Engineer: The binder covers a largely nonpolar helix face and a neighbouring strand and loop on a cytoplasmic protein from Bacillota.

The target sequence is: MKDLLPVGSVVLLKDATKKLMIIGIMQVKPEENKVYDYLGVPYPEGYVGSDNNFLFNHTNINDVIFTGYTNPERDIFLKALDILYTQRNP

The starting minibinder, 93 residues long, is: DDALVRAFERTADELAARIRALKEAGVDPKIYKTMMEMLGALRSLTIEFKNLAQGLPTASGTEGQGYRAIMRSLKFQIEDVARRLQKLIDANS

Backbone model:
């Protein structure tokens, strides 16, 4: 399982000019019943309503402009996510 | 945690019944398919929450912290999916 970027990271997706800030990890898109690596909001505006949230995978990222805050609490969360992510994608 | 799982399961069952009624009333098949996908997502998230909750009593201190963090994320996602599914159902009722 590839290391996920921390929440608060700012990225630019392939073929995009608008930066996104990651605010969620391993989030479902219910209309497709599919899990995505990231939930993002537009940067610098931030959250401006659910219609402007973007679900994407790590493979969609072209540039990591800023890497968010990390600490041992996050490391614990990621270890537990690895178990769950493996269940969803055996 | 048991009470919360039961509440999530009850909500999914109630929404499922409403979706069945809409299908019988002739709701657009594309909308019905979307409702069923969202119901599936809701149920899958609930199962994952339940599984983590069942593992929590035997988890180590740090493993338990990870389980609780994921369970919090799942709880918010479950609640969000339920709200959005209910809104879609209401719009087609």
């Amino acid at each position: 399982m590839k290391d996920l970027l921390p929440v608060g990271s700012v990225v630019l997706l392939k073929d995009a000019t608008k930066k996104l800030m990651i605010i969620g990890i391993m989030q479902v898109k219910p209309e497709e019943n599919k899990v995505y690596d990231y939930l993002g909001v537009p940067y610098p505006e931030g959250y401006v309503g659910s219609d402007n949230n973007f679900l994407f995978n790590h493979t969609n990222i072209n540039d990591v402009i800023f890497t968010g805050y990390t600490n041992p609490e996050r490391d614990i969360f990621l270890k537990a996510l690895d178990i769950l992510y493996t269940q969803r994608n055996p | 945690d048991d009470a919360l799982v039961r509440a999530f399961e009850r909500t999914a069952d109630e929404l499922a019944a409403r979706i069945r009624a809409l299908k019988e009333a002739g709701v657009d098949p594309k909308i019905y398919k979307t409702m069923m996908e969202m119901l599936g997502a809701l149920r899958s998230l609930t199962i994952e929450f339940k599984n983590l909750a069942q593992g929590l009593p035997t988890a180590s201190g740090t493993e338990g912290q990870g389980y609780r963090a994921i369970m919090r994320s799942l709880k918010f996602q479950i609640e969000d999916v339920a709200r959005r599914l209910q809104k879609l159902i209401d719009a087609n009722s």

Analyst: Binder helices 2 and 3 meet the target's strand and loop around Q27 to N33, and its helical face from I76 onward. All structures and outcomes here are computed, not measured. Each design is compared with the template, the best so far, and its substitutions carry forward only if it ranks higher.

Engineer: Characterise the binding outcome of L45→E.

Analyst: Greatly impaired, by prediction. L45 on helix 2 rests against the target's V28, while the glutamate design has no reliable pose. Burying a charge beside valine is probably costly.

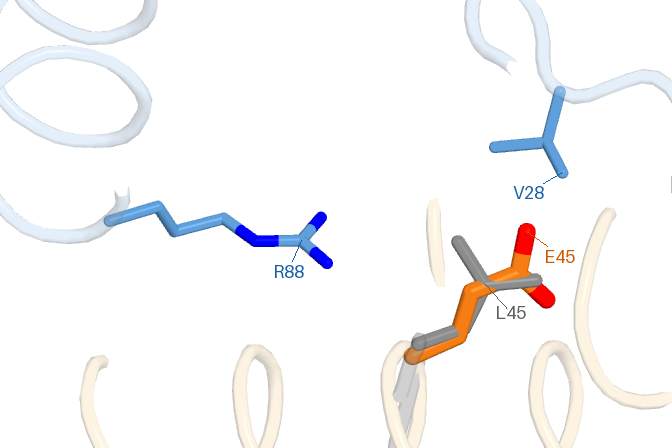
L45→E near target V28 and R88, with the old side chain gray, the new one orange and target residues blue. These views use one predicted model apiece and draw its polar contacts as dashes; some don't hold up in repeat predictions, and the text doesn't count them.

Engineer: Consider G55→R. Does it raise, lower, or preserve binding?

Analyst: It raises predicted binding. G55 on helix 2 has no stable contact, whereas arginine grazes target I83 and Q87, and binder Y67 now meets I83. The long side chain may help cover that helix. R55 joins the template.

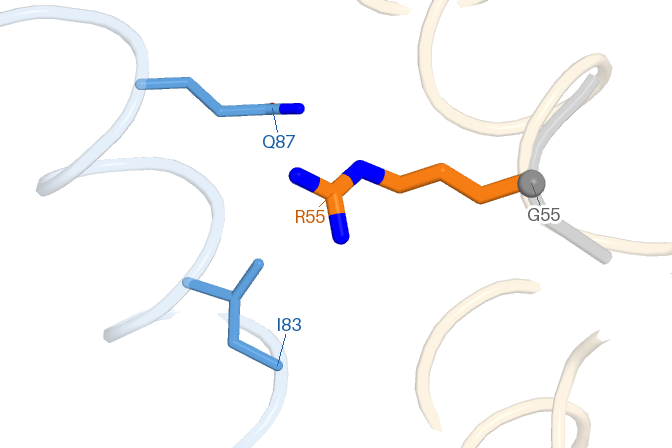
G55→R near target I83 and Q87.

Engineer: How does binding shift, if at all, with T34→K?

Analyst: It is predicted to shift downward. Either residue on helix 2 touches target E31, but binder E37 loses target N33, and binder M38 loses its backbone hydrogen bond to target P30. Despite its complementary charge, lysine seems to disturb the fit along the loop.

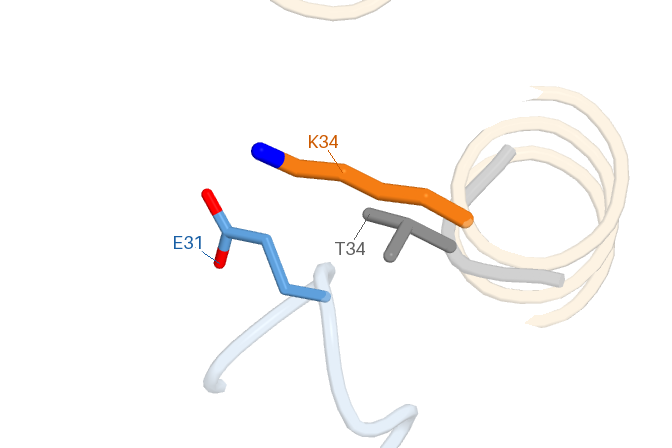
T34→K beside target E31.

Engineer: What is the outcome of G66→N?

Analyst: Much weaker predicted binding. G66 on helix 3 lightly brushes target I76 and A80, and with asparagine the binder cannot be placed with confidence. The helices may pass too closely to admit that side chain.

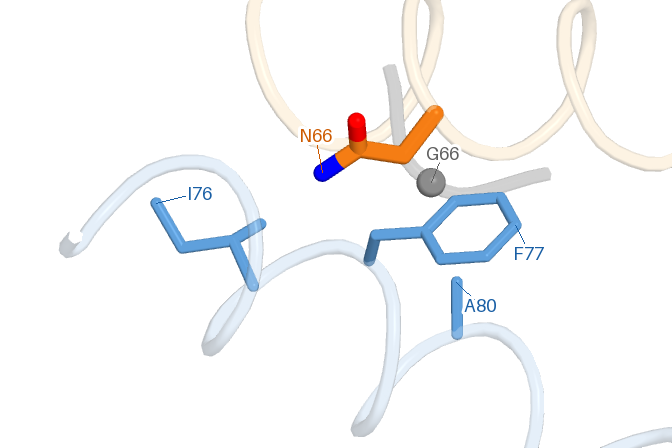
G66→N near target I76, F77 and A80.

Engineer: Does Q77→I raise, lower, or preserve binding?

Analyst: It lowers predicted binding sharply. Q77 on helix 3 lies against target Q27 and hydrogen bonds to the backbone of V28. Isoleucine's side chain cannot make that bond, which may be why no convincing pose emerges.

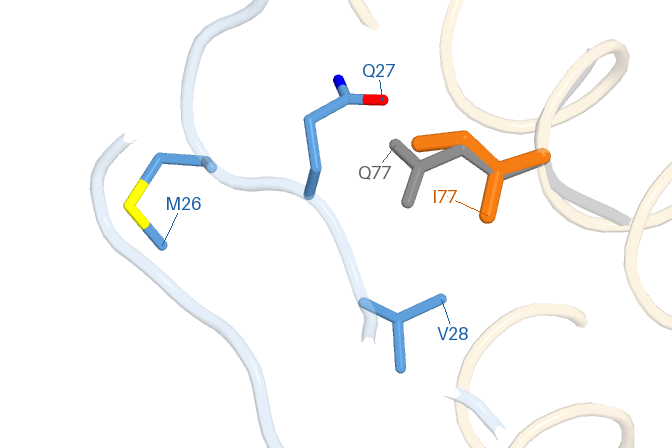
Q77→I, laid onto the template's pose, near target M26, Q27 and V28.

Engineer: How does binding shift with G40→N + T62→W?

Analyst: Downward, in the prediction. Position 40 on helix 2 skims target N33 either way. On helix 3, tryptophan turns a glancing contact with target I76 into packing against I76 and K79. However, binder A41 loses its backbone hydrogen bond to target N33, and binder Y67 loses target I83. Those losses may outweigh the gain, though neither substitution can be singled out.

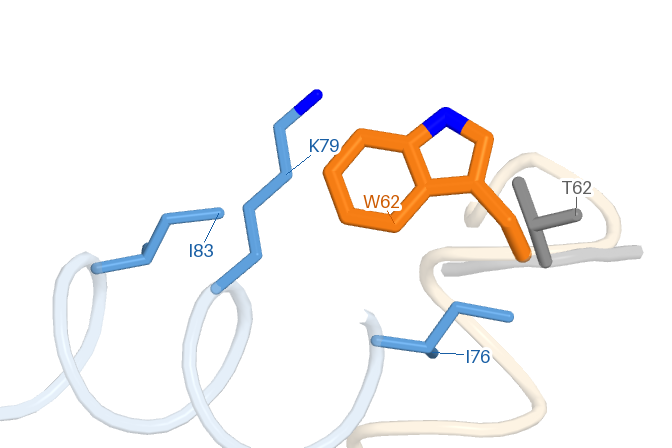
T62→W near target I76, K79 and I83.

Engineer: Characterise the outcome of I70→V.

Analyst: Greatly improved predicted binding. Valine on helix 3 keeps isoleucine's contacts with target F77, A80 and L81, while binder L52 gains target I83 and binder L74 gains target L84. A slightly smaller side chain may let the helices settle closer. V70 joins R55 in the template.

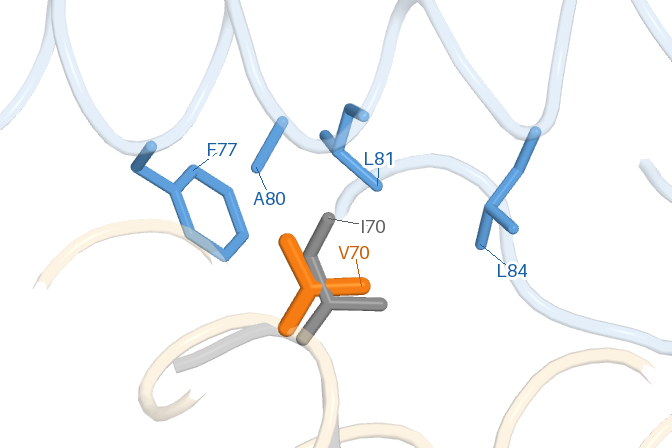
I70→V among target F77, A80, L81 and L84.

Engineer: Consider M38→I + V81→W. What does it do to binding?

Analyst: It lowers expected binding a great deal. M38 on helix 2 contacts target P30 and E31, with a backbone hydrogen bond to P30, and V81 on helix 3 also meets that proline. The new design has no dependable pose. Branching at 38, bulk at 81, or both may crowd the loop.

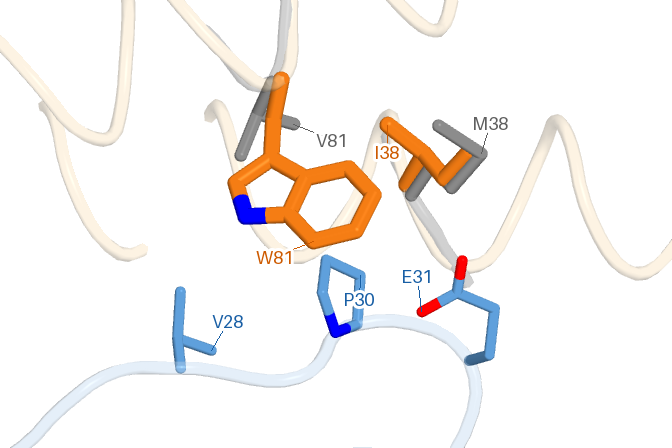
M38→I + V81→W around target V28, P30 and E31.

Engineer: Can you tell me how binding shifts with E48→M + N51→T?

Analyst: It shifts upward, as modelled. Both sit on helix 2. Methionine gives up glutamate's salt bridge to target R88 but keeps contact with L84. Where asparagine only grazes target Q87, threonine hydrogen bonds to it and packs against it and L84. Binder Q77 gains a hydrogen bond to the target's M26 backbone, while binder L74 loses target L84. The pair seems to suit this mostly nonpolar patch, and both enter the template, with credit shared.

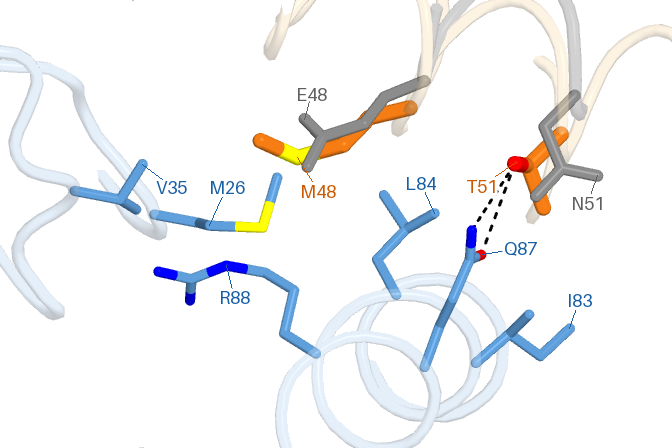
E48→M + N51→T near target L84, Q87 and R88.

Engineer: What is the binding outcome of E37→V?

Analyst: Severely impaired, by prediction. E37 on helix 2 lies along target E31, E32 and N33, and valine yields no trustworthy placement. A branched, nonpolar side chain probably suits this polar stretch poorly.

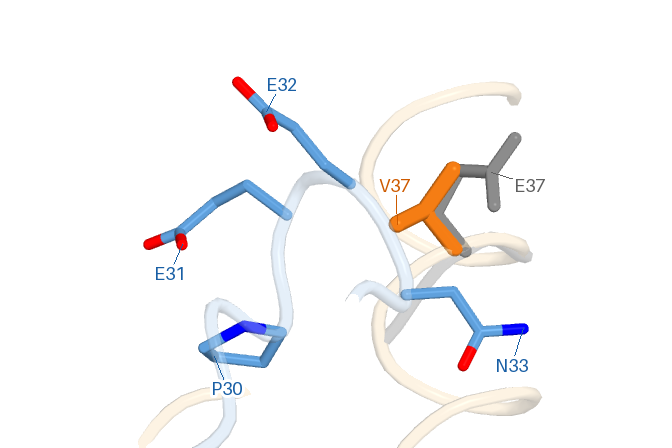
E37→V, laid onto the template's pose, near target E31, E32 and N33.

Engineer: Does E37→N raise, lower, or preserve binding?

Analyst: It lowers predicted binding steeply. There is no reliable pose to show what replaces glutamate's loop contacts. Polarity alone apparently isn't enough.

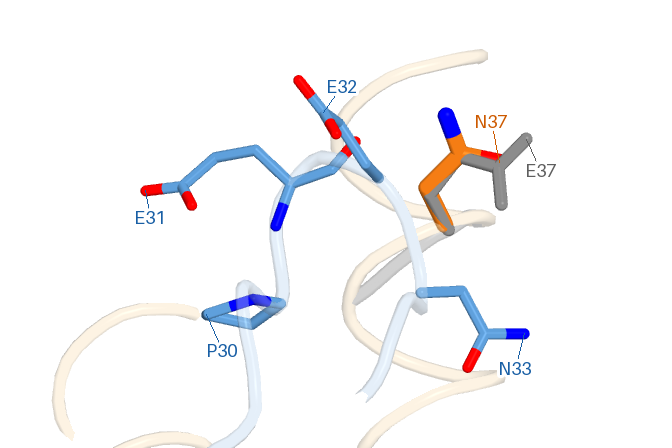
E37→N, laid onto the template's pose, near target E31, E32 and N33.

Engineer: How does binding shift with M38→N + L52→Y?

Analyst: Far downward, as computed. On helix 2, asparagine keeps only a faint touch on target P30, losing M38's backbone hydrogen bond and its contact with target E31. Tyrosine retains leucine's contacts with target I83 and L84 and adds a hydrogen bond to the A80 backbone. Binder E37 and T51 lose target N33 and L84 respectively, and binder R84 loses its salt bridge to target E31. A loosened loop is a plausible cause, but either substitution could contribute.

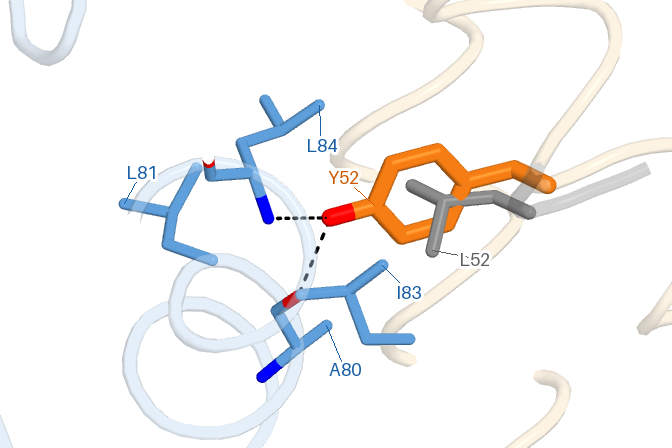
L52→Y near target A80, I83 and L84.

Engineer: Characterise the outcome of E37→D.

Analyst: Predicted binding is about unchanged, so the template keeps E37. The shorter aspartate touches target E32 and N33 but no longer E31. Compared with valine and asparagine, this suggests the carboxylate matters, though the contacts don't explain why beside an acidic loop.

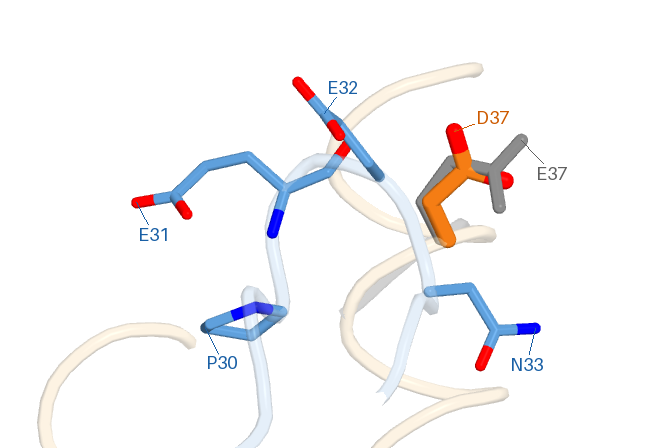
E37→D near target E31, E32 and N33.

Engineer: Consider Y67→M + Q77→S. Does binding rise, fall, or hold?

Analyst: It is predicted to fall a long way. On helix 3, Y67 covers target A80 and I83, and Q77 bonds to the target backbone at M26 and V28. The design finds no clear pose. Serine may be too short to reach, and losing the aromatic ring may also cost.

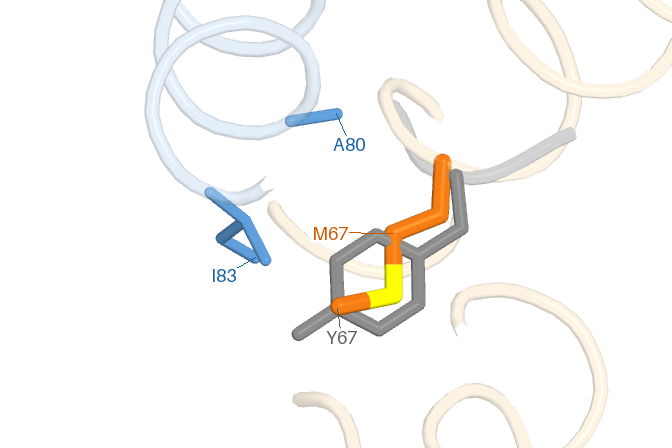
Y67→M, laid onto the template's pose, near target A80 and I83.

Engineer: How does binding shift, if at all, with V81→L?

Analyst: Sharply downward, by prediction. Leucine still meets target P30, but binder M38 loses target E31. Extra bulk may nudge the loop, although so small a contact change hardly explains the size of the drop.

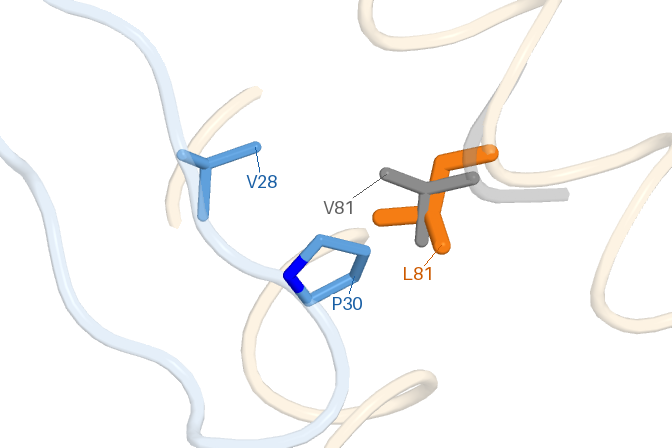
V81→L near target V28 and P30.

Engineer: What is the outcome of E37→N + V70→R?

Analyst: Heavily impaired predicted binding. No credible pose replaces E37's loop contacts or V70's fit among target F77, A80 and L81. Arginine would likely bury a charge, but E37→N already fares very poorly alone, so arginine's share is unknown.

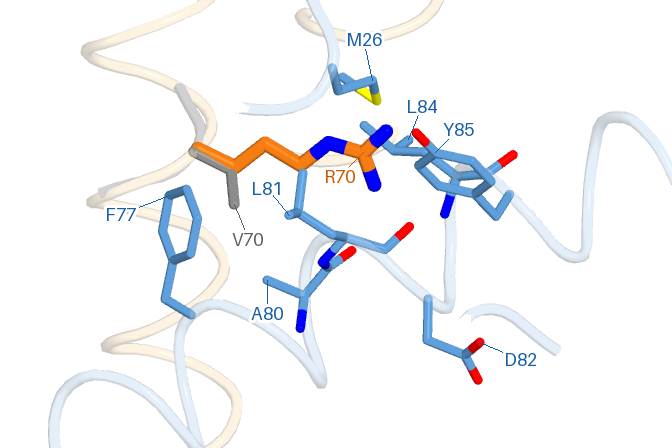
V70→R, laid onto the template's pose, near target F77, A80 and L81.

Engineer: Does A41→L + Q77→R raise, lower, or preserve binding?

Analyst: It greatly lowers modelled binding. A41 on helix 2 nestles against target P30 and N33, its backbone bonding to N33, while binder Q77 bonds to the target's backbone. With both enlarged, the pose is uncertain. Either could overfill its space.

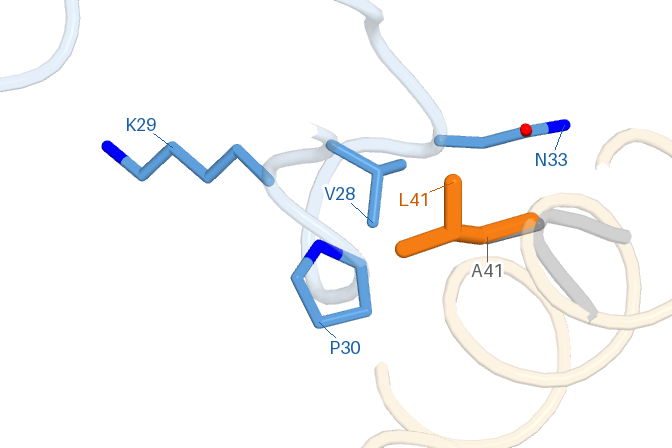
A41→L, laid onto the template's pose, near target P30 and N33.

Engineer: How does binding shift with V70→H?

Analyst: Far downward, as predicted. Histidine keeps valine's contacts, adds target L84 and hydrogen bonds to the target's F77 backbone. Yet binder T51 loses target L84 and binder L52 loses target I83. A larger, more polar ring may wedge the helices apart, consistent with valine outranking isoleucine.

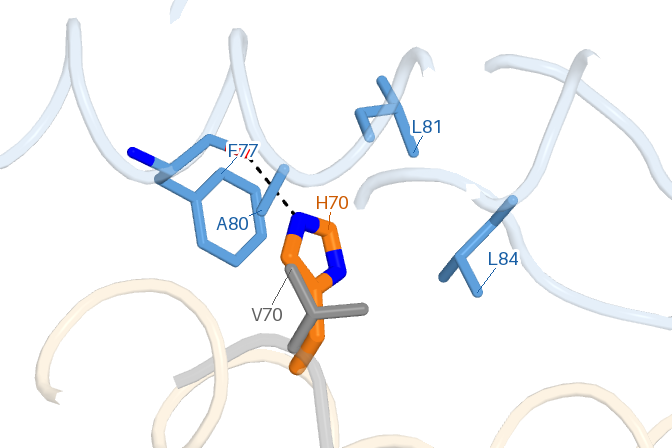
V70→H among target F77, A80, L81 and L84.

Engineer: Characterise the outcome of E37→N + L52→M.

Analyst: Much weaker expected binding. In the template, E37 lines the target loop and L52 meets target I83 and L84, but this design has no secure pose. E37→N could account for that alone, so it says little about methionine.

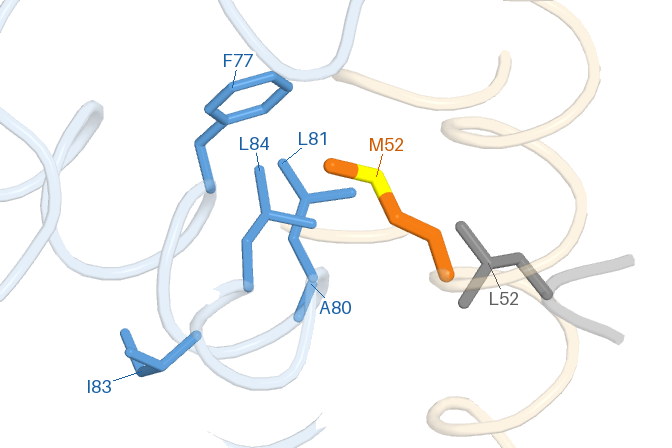
L52→M near target A80, I83 and L84.

Engineer: Which design ranks best overall?

Analyst: The one carrying E48→M + N51→T + G55→R + I70→V. It is predicted to bind far better than the start, with a confidently modelled interface.

Its sequence is: DDALVRAFERTADELAARIRALKEAGVDPKIYKTMMEMLGALRSLTIMFKTLAQRLPTASGTEGQGYRAVMRSLKFQIEDVARRLQKLIDANS

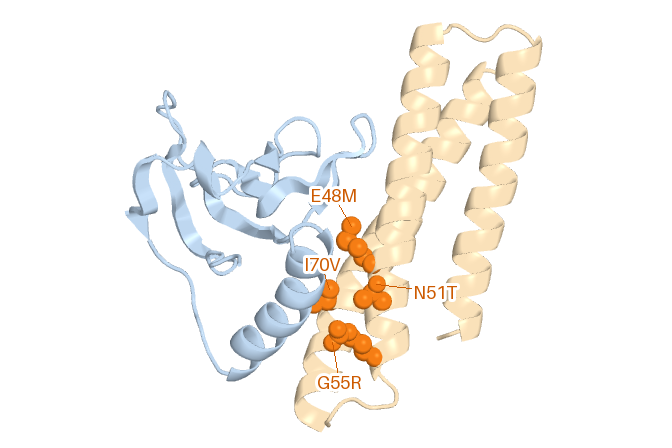
The whole final complex, with the target pale blue, the binder pale orange and side chains that differ from the start as orange spheres.

Engineer: What does this target want from a binder?

Analyst: Along the target's helix, the predictions favor closely fitted nonpolar packing: a compact valine at binder position 70 against target F77, A80 and L81, glycine at binder position 66, and binder L52, R55 and Y67 around target I83. Binder M48 and T51 are favored as a pair beside target L84 and Q87.

At the strand and loop, they favor binder Q77 for hydrogen bonds to the target backbone, a nonpolar L45 against target V28, and an acidic residue at binder position 37. Binder M38, A41 and V81 surround target P30, and binder R84 pairs with target E31, though of these only V81 is varied alone.

The predictions argue against a negative charge at binder position 45, lysine at 34, valine or asparagine at 37, and added bulk at 66, 70 or 81. A new contact is no guarantee of better predicted binding when it disturbs the fit elsewhere.